The target was an AB hydrolase-1 domain-containing protein.

Target sequence: MYFPTFRSAAVHAAAALCLLTAATAPAFAAPIRNIVLVHGAFVGGAGWRPVYDILTRDGYQVTLVQEPLTSFNDDVTATRRVLDDLDGPAVLVGHSYGGAIITEAGNDDHVKALVYIAAHALDVGETEASNGKKYPNSTKAVIRTPDNFLYLNPADYPSDFAADLPRAQAEFEAHAQMPTSASVFTALIPDPAWKSKPSWYMVAKADKIINPDLERMYAARAHAHTVEIDGASHSVYESHPREVAALIEQAAQSAQ

Starting minibinder sequence: GEEEAARYRAFLKTTPALDAVLFEEVEASGSPRLDDLYNEYLSAVGNLQVKLILYAKSDDPGERERYLAEAREAYEEVLDALERMAR

The two are predicted to dock like this:
Amino acid sequence: MYFPTFRSAAVHAAAALCLLTAATAPAFAAPIRNIVLVHGAFVGGAGWRPVYDILTRDGYQVTLVQEPLTSFNDDVTATRRVLDDLDGPAVLVGHSYGGAIITEAGNDDHVKALVYIAAHALDVGETEASNGKKYPNSTKAVIRTPDNFLYLNPADYPSDFAADLPRAQAEFEAHAQMPTSASVFTALIPDPAWKSKPSWYMVAKADKIINPDLERMYAARAHAHTVEIDGASHSVYESHPREVAALIEQAAQSAQ
Amino acid sequence: GEEEAARYRAFLKTTPALDAVLFEEVEASGSPRLDDLYNEYLSAVGNLQVKLILYAKSDDPGERERYLAEAREAYEEVLDALERMAR
């Protein structure tokens, strides 16, 4: 006997069905066509360009949210504006702080799947700041302005945020940062969307901005279909766009 | 080659239903061990599908061979996690 006895008839039936259905597949139902990409703190939407190019070539309708990074509520509002204008179901994708945004905005009825790219999948009562204390990151680059916005020291940005990008690109992006209100990192999410929506997660294994063990905890708690990318910095969506696009397409093909 | 990849794609069409059944059983059990194994299963399924997508999109024979080998490894991890959950 190749399989031990399952404790439940439902689990036995499901496992047996999976093993028996490898012959020929029926025609695929059409995948979800709408993809909404939400950037993180310190950056704008332009970094999605390599992922955008792949997804649009593959026939998806891709929208980039250009949230202002002025407050969590402003950023969620910007995301909801995009969702409200969609013509059908969508995959909602967040990088970094964009994970907190999609965890709030993802309760929208258009959203059928969540994709977290090195991103915060917060639970009730958590903030990014509180989780960052539990799982310390590896950067000292954060600078605070007098009006309580944050950015990364441009001298440290290439090594801490974008270590696997070409140096000239990382240096340019260090000077193209969007300063981010410190208030976004203490935002709370009362009803996390990953509790009711299927999730996919990409772990960036060399991430210095979000501790990779925190990324793994988020992925495990959300029961996400998870991939880990060796050598990837926090800028994984720029350095590994084929893998990121493949994960997004998996979500679009798998979700209802 | 393509016959092997087709077999894995056919398996993946059943995983949404399997995921739901396994989640209900794991949640009902309250077992940290089964929860850990369920997450291993989900990770293996994620890797399997990503590697098959990369395999299908690659024009380079060396990359295609590597992605298919990685998909095969992920498929064996799926089966191992399911088997261990059954114990």

All structures and binding outcomes described here came from computation, and none was measured.

## Mutant 1

The predicted outcome of Y38F, N47T, A86G and R87Q for target engagement was an improvement. In binder helix 2, F38 lay against target H223 as tyrosine had, and position 47 still only grazed the target strand at T226 and V227. At the binder's C-terminus, G86 traded alanine's contact with target F6 for a backbone hydrogen bond to target R7, and Q87 bonded to R7 through its backbone too. These bonds may have helped, though no replacement was tested alone. This mutant became the template.

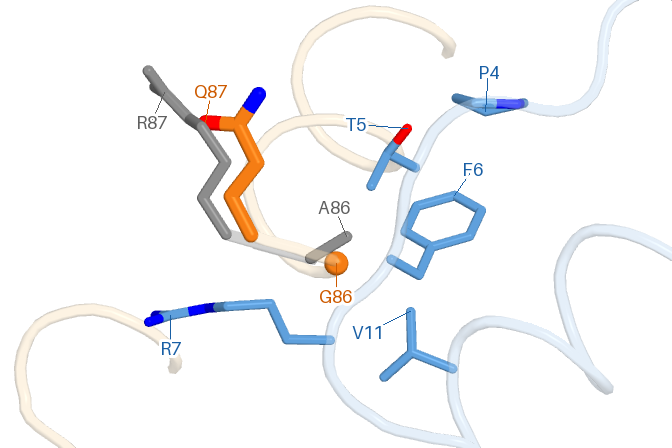
A86G and R87Q near target F6 and R7, with old side chains in gray, new ones in orange and target residues in blue. These views use one predicted model apiece and draw its polar contacts as dashes; some don't hold up in repeat predictions, and the text doesn't count them.

## Mutant 2

For the binder in complex with the target, F23A with E77R was predicted to be strongly affinity-enhancing. The phenylalanine in binder helix 1 had rested on target H223, whereas alanine made no lasting contact. Position 77, in helix 3, made none before or after. The contacts did not explain the gain, but the ring at 23 appeared dispensable. Both replacements joined the template.

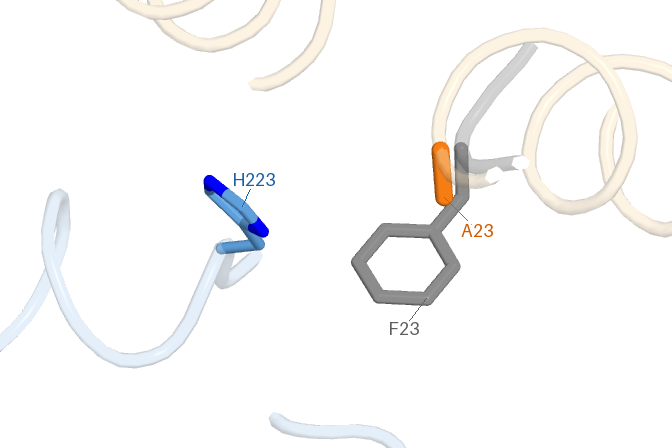
F23A beside target H223.

## Mutant 3

Set against the template, Q49G with L52M came out far better in predicted binding. In binder helix 2, Q49 had leaned on target Q250, which glycine only brushed, while position 52 stayed out of contact. The binder shifted: its V45 gained a backbone hydrogen bond to target Q250, its F11 met target L19, and its P16 met target S254. Removing the side chain at 49 plausibly let the helix settle more snugly, although M52 may have contributed. This mutant was the new template.

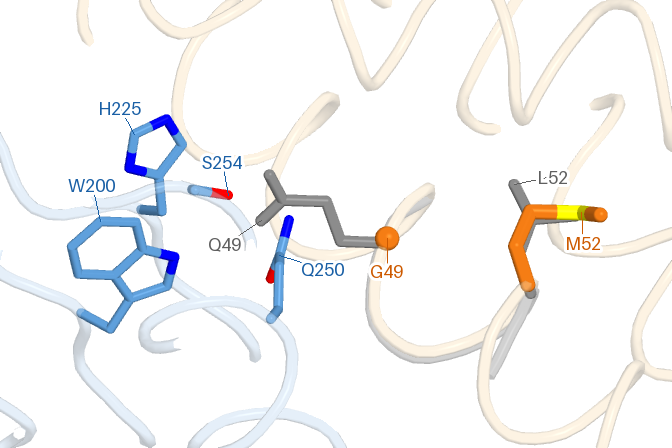
Q49G and L52M with target W200, H225, Q250 and S254.

## Mutant 4

The modelled effect of L12N and L42A was to reduce engagement relative to the template. Binder L42, in helix 2, had covered target H223, A224 and H225, which the short alanine scarcely reached. Position 12 grazed target Q250 either way, and helix 1 lost contacts with target C18 and L19. Lost hydrophobic packing at 42 was a likely cause, and the template was kept.

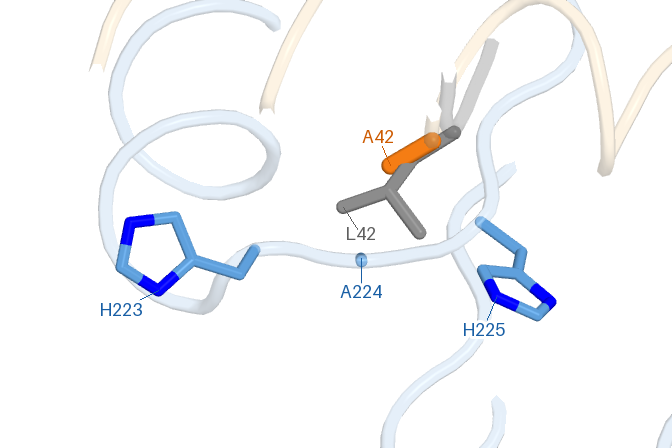
L42A next to target H223, A224 and H225.

## Mutant 5

One would expect the mutant carrying L18M, L22Q, L54F and E83M to bind far more weakly than the template. No reliable bound arrangement emerged. In the template, binder L18 sat on target A14 and C18, L22 on target V11, and L54 on target R242 and A246, while E83 hardly reached target H12. Altering three packed leucines together may have spoiled the fit. None of the replacements was retained.

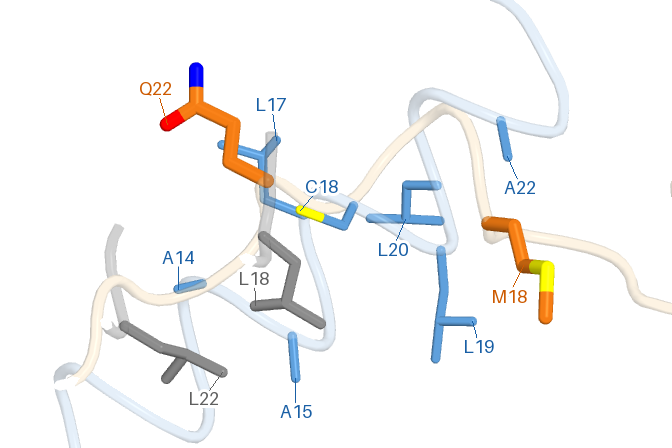
L18M and L22Q, overlaid on the template's pose, near target A14, A15 and C18.

## Mutant 6

The computed outcome of E25Y and I53T was essentially no change in engagement. In binder helix 2, I53 had spanned target A246, E249 and Q250, and the smaller threonine kept only A246. In helix 1, Y25 gave up glutamate's faint contact with target F6 and R7. The contacts of binder F11 with target L19 and binder V50 with target V227 also lapsed, suggesting that some packing could be spared. The template stayed as it was.

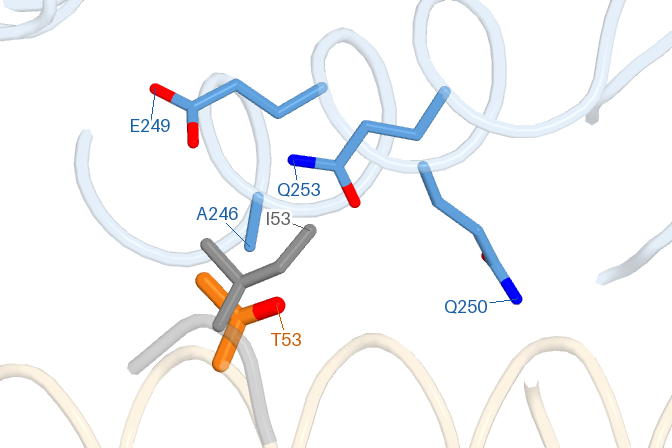
I53T among target A246, E249, Q250 and Q253.

## Mutant 7

In the modelled complex, L22G with L42Y was affinity-reducing. Binder Y42 still covered target H223 to H225 and added a backbone hydrogen bond to target T226, but neighboring binder F38 lost target H223. G22 gave up leucine's contact with target V11, and binder P16 left target S254. The extra bond apparently did not make up for the lost packing, and the pair was dropped.

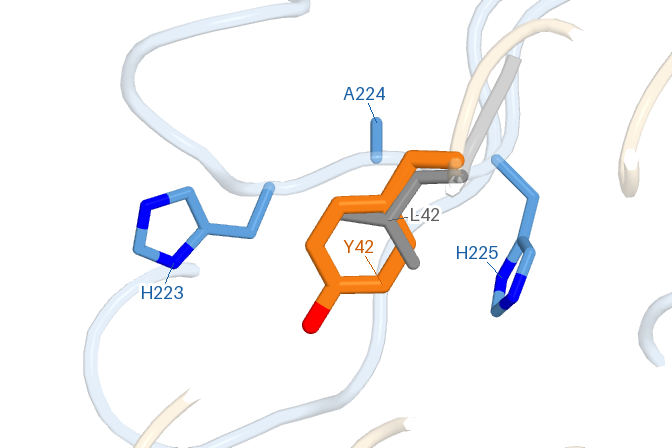
L42Y next to target H223, A224 and H225.

## Mutant 8

K57R with E63D was equivalent to the template in predicted binding. The binder's new arginine, in helix 2, kept lysine's salt bridges to target D58 and E249 and added a hydrogen bond to the backbone of target R242, but it lay near the like charge of the target's own R57. In helix 3, the shorter D63 lost the salt bridge to target R242. Gains and losses may have cancelled, and the template was unchanged.

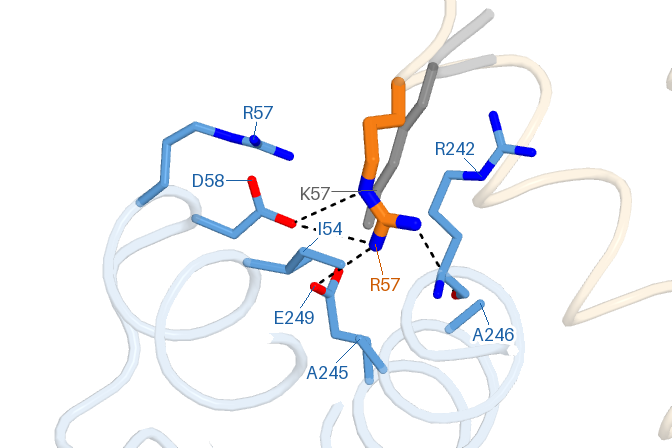
K57R with target R57, D58, R242 and E249.

## Mutant 9

The predicted effect of L18D and G46M was a large reduction in engagement. The complex could not be modelled with confidence. D18 put a charge where binder leucine had met the nonpolar target A14 and C18. M46 added bulk where glycine in helix 2 had skimmed target H225 to V227 and Q250. Either could have been disruptive, and neither was kept.

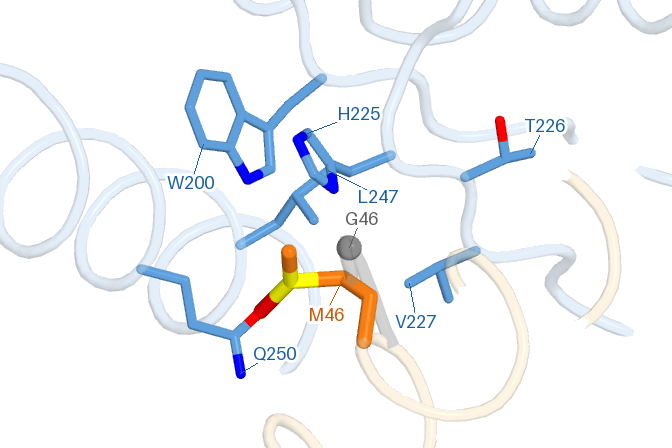
G46M near target H225, T226, V227 and Q250.

## Mutant 10

With T14S, T47Q, G49F and G86A, the binder would be expected to hold the target more weakly than the template did. In helix 1, T14 had nestled against target C18 and A22, whereas serine, lacking the methyl group, made only glancing contacts. Q47 remained marginal, and A86 lost the backbone hydrogen bond that glycine had by then formed with target S8. F49 reached target Q250 and Q253, but binder V45 lost its bond to Q250, perhaps because the ring held the helices apart. The template was retained.

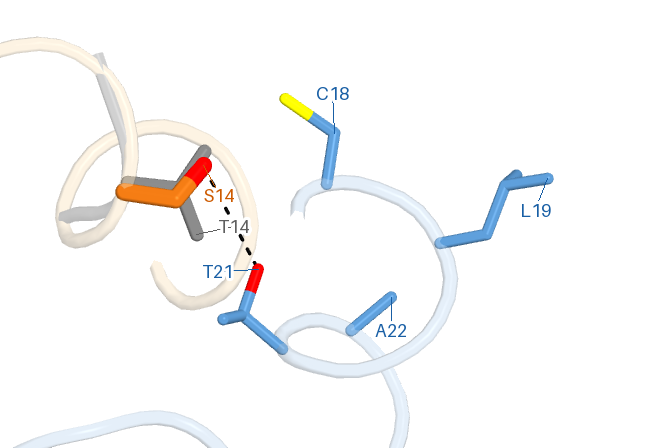
T14S near target C18, T21 and A22.

## Mutant 11

The predicted outcome of T14S and G49Q for engagement was a loss. Binder S14 kept target C18 but not A22. The restored Q49 leaned on target Q250 again, while binder V45 lost its bond to that residue and binder P16 left target S254. This undid contacts gained in mutant 3 even with M52 present, supporting a role for glycine at 49, though S14 may have shared the cost. The pair was set aside.

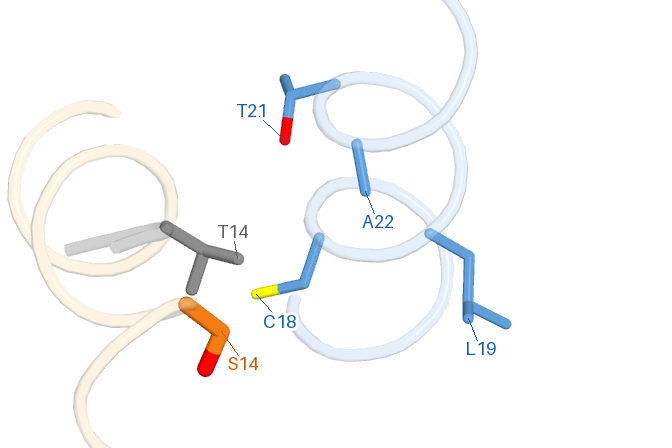
T14S with target C18, L19, T21 and A22.

## Mutant 12

For the bound binder, V26L, S43L, G49R and M85Q were together computed to be affinity-reducing. In helix 2, L43 exchanged serine's hydrogen bond to the backbone of target T226 for packing on T226 and V227. Binder L26 and Q85 only brushed the target. R49 lay against target Q250, and binder V45 again lost its bond there. New backbone bonds from binder L42 and G46 evidently did not compensate, so the template stood.

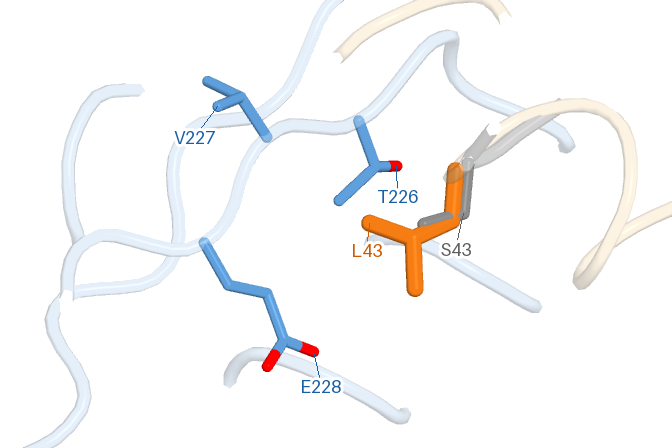
S43L beside target T226, V227 and E228.

## Mutant 13

Compared with the template, S43I with L82Y came out far worse in predicted binding. No dependable placement was found. Isoleucine could not supply the hydroxyl with which binder S43 had bonded to target T226, and tyrosine may have been too large where L82, in helix 3, had fitted against target A15. Both were discarded.

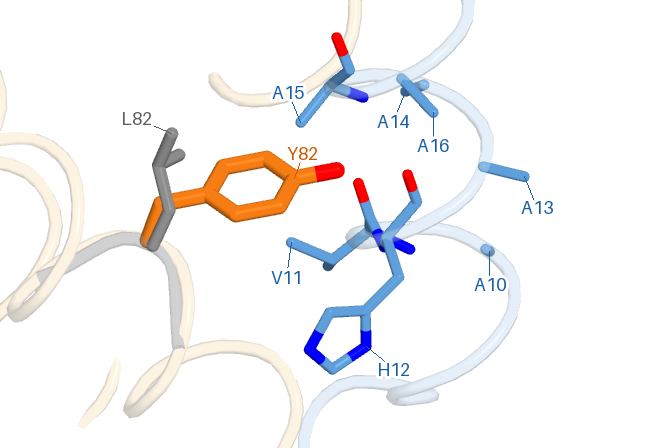
L82Y, overlaid on the template's pose, near target V11, H12 and A15.

## Mutant 14

The modelled effect of D19H, G30I, V45L and L54D was sharply reduced engagement. The binder's position became uncertain. In the template, binder D19 had hydrogen-bonded to target H225 and V45 had rested on the same histidine, so both of these partners changed at once. D54 put a charge in place of leucine's packing on target R242 and A246, while G30 lay in a binder loop without lasting contact. No single cause could be identified, and the template was kept.

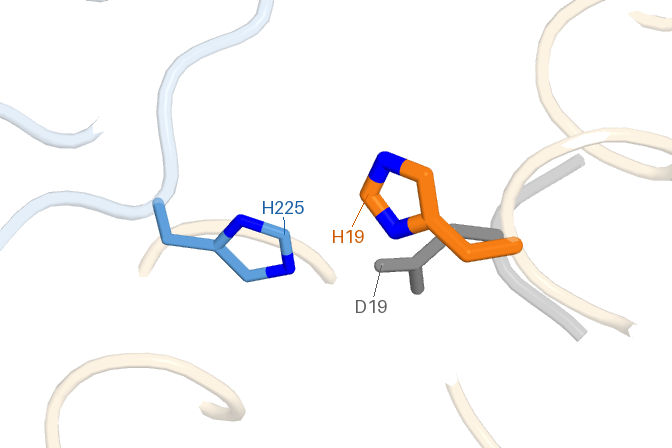
D19H, overlaid on the template's pose, beside target H225.

## Mutant 15

One would expect F11Q, V26A, F38M and E63Q together to weaken binding greatly. Binder Q11 lost target L19, M38 lost target H223, and neutral Q63 lost the salt bridge to target R242. Position 26 stayed out of contact. Binder D35 and N39 also lost their hydrogen bonds to target H223 and A220. Since the contacts at 11 and 63 had both lapsed in mutant 8 without a net penalty, the loosening around 38 was the stronger suspect. The mutant was not carried forward.

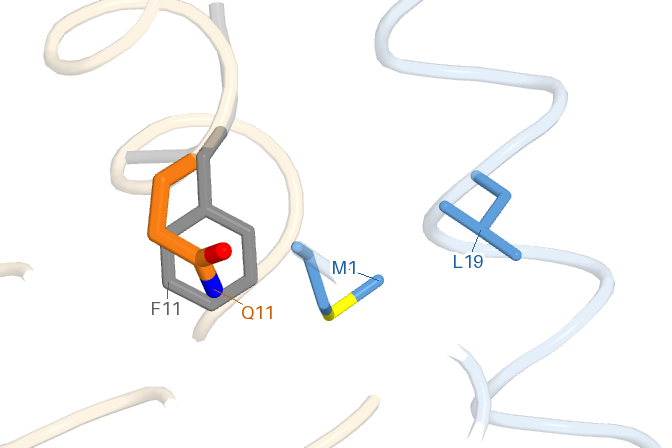
F11Q near target M1 and L19.

## Mutant 16

The computed outcome of P16L, E25D, L42M and L54V was a loss of engagement. In binder helix 1, L16 added target F28 to proline's contact with S254, and D25 settled against target F6. However, M42 no longer covered target H223, V54 traded target A246 for E243, and binder L18 lost target C18. The new contacts seemed worth less than those the leucines had made, and the template remained.

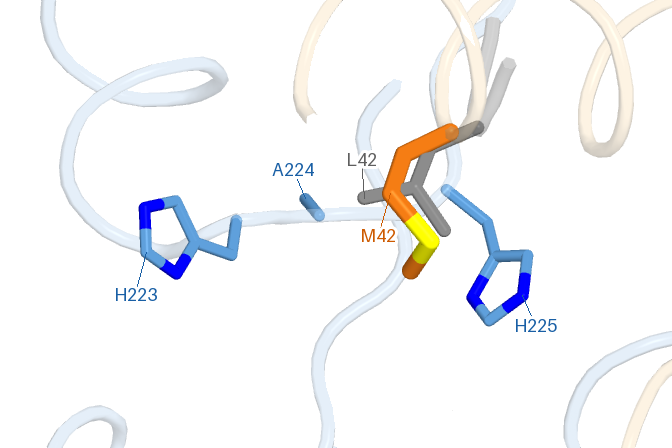
L42M next to target H223, A224 and H225.

## Mutant 17

In complex with the target, the mutant with T14I, G46N, V50Q and L54Y was predicted to have much lower affinity. It yielded no trustworthy bound structure. Glutamine brought a polar group where binder V50 had sat among target V227, A246 and L247. The other replacements enlarged binder residues facing target C18 and A22 (14), the H225 strand (46), and R242 and A246 (54). Crowding and buried polarity were both plausible causes, and none was adopted.

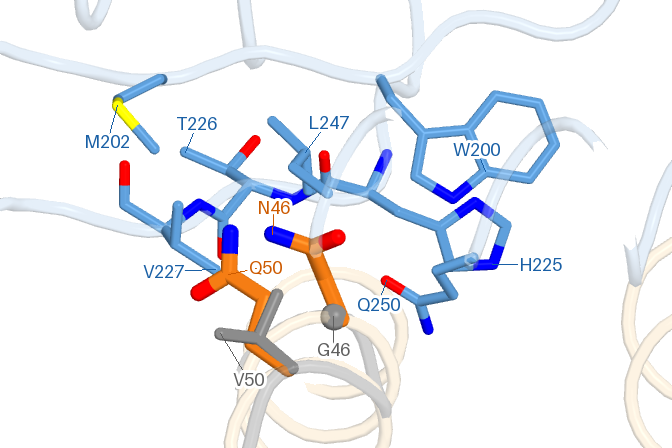
V50Q and G46N, overlaid on the template's pose, near target H225, V227, L247 and Q250.

## The resulting design

The best design overall was mutant 3, carrying F23A, Y38F, N47T, Q49G, L52M, E77R, A86G and R87Q. Its interface was modelled with confidence, and it was predicted to bind far better than the starting design.

Final sequence: GEEEAARYRAFLKTTPALDAVLAEEVEASGSPRLDDLFNEYLSAVGTLGVKMILYAKSDDPGERERYLAEAREAYERVLDALERMGQ

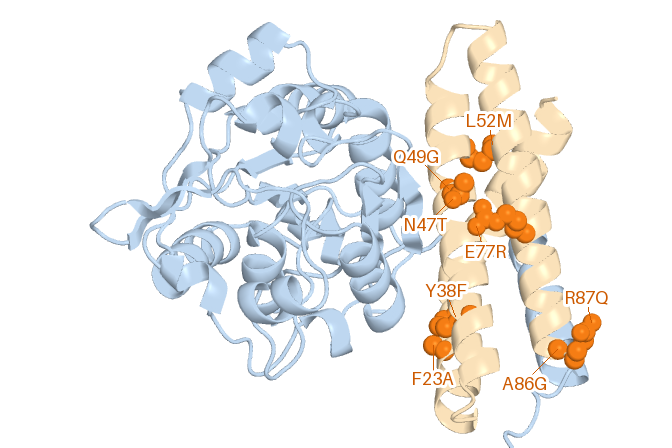
The final complex, with the target in pale blue, the binder in pale orange and side chains that differ from the start as orange spheres.

Because replacements always came in groups, preferences at single positions remained inferences. The predictions favored a binder whose helix 2 lay close along target H223 to V227 and the helix bearing Q250. That called for glycine at binder positions 46 and 49, an aromatic ring at 38, leucine at 42 and 54, and a compact nonpolar valine at 50. Binder D19, D35, N39 and S43 supplied hydrogen bonds to the target stretch from A220 to T226, and the backbone of V45 bonded to target Q250.

Against the target's N-terminal helix, the predictions favored binder T14 and leucines at 18, 22 and 82, with G86 offering a backbone bond nearby. A positive side chain at binder 57 suited target D58 and E249, whereas the packing at 53 and the salt bridge at 63 appeared more negotiable.

The changes to avoid, by these predictions, were added bulk at binder 46 or 49, loss of the hydroxyl at 43, and replacement of the interface leucines, whether by charged, polar or differently shaped nonpolar residues.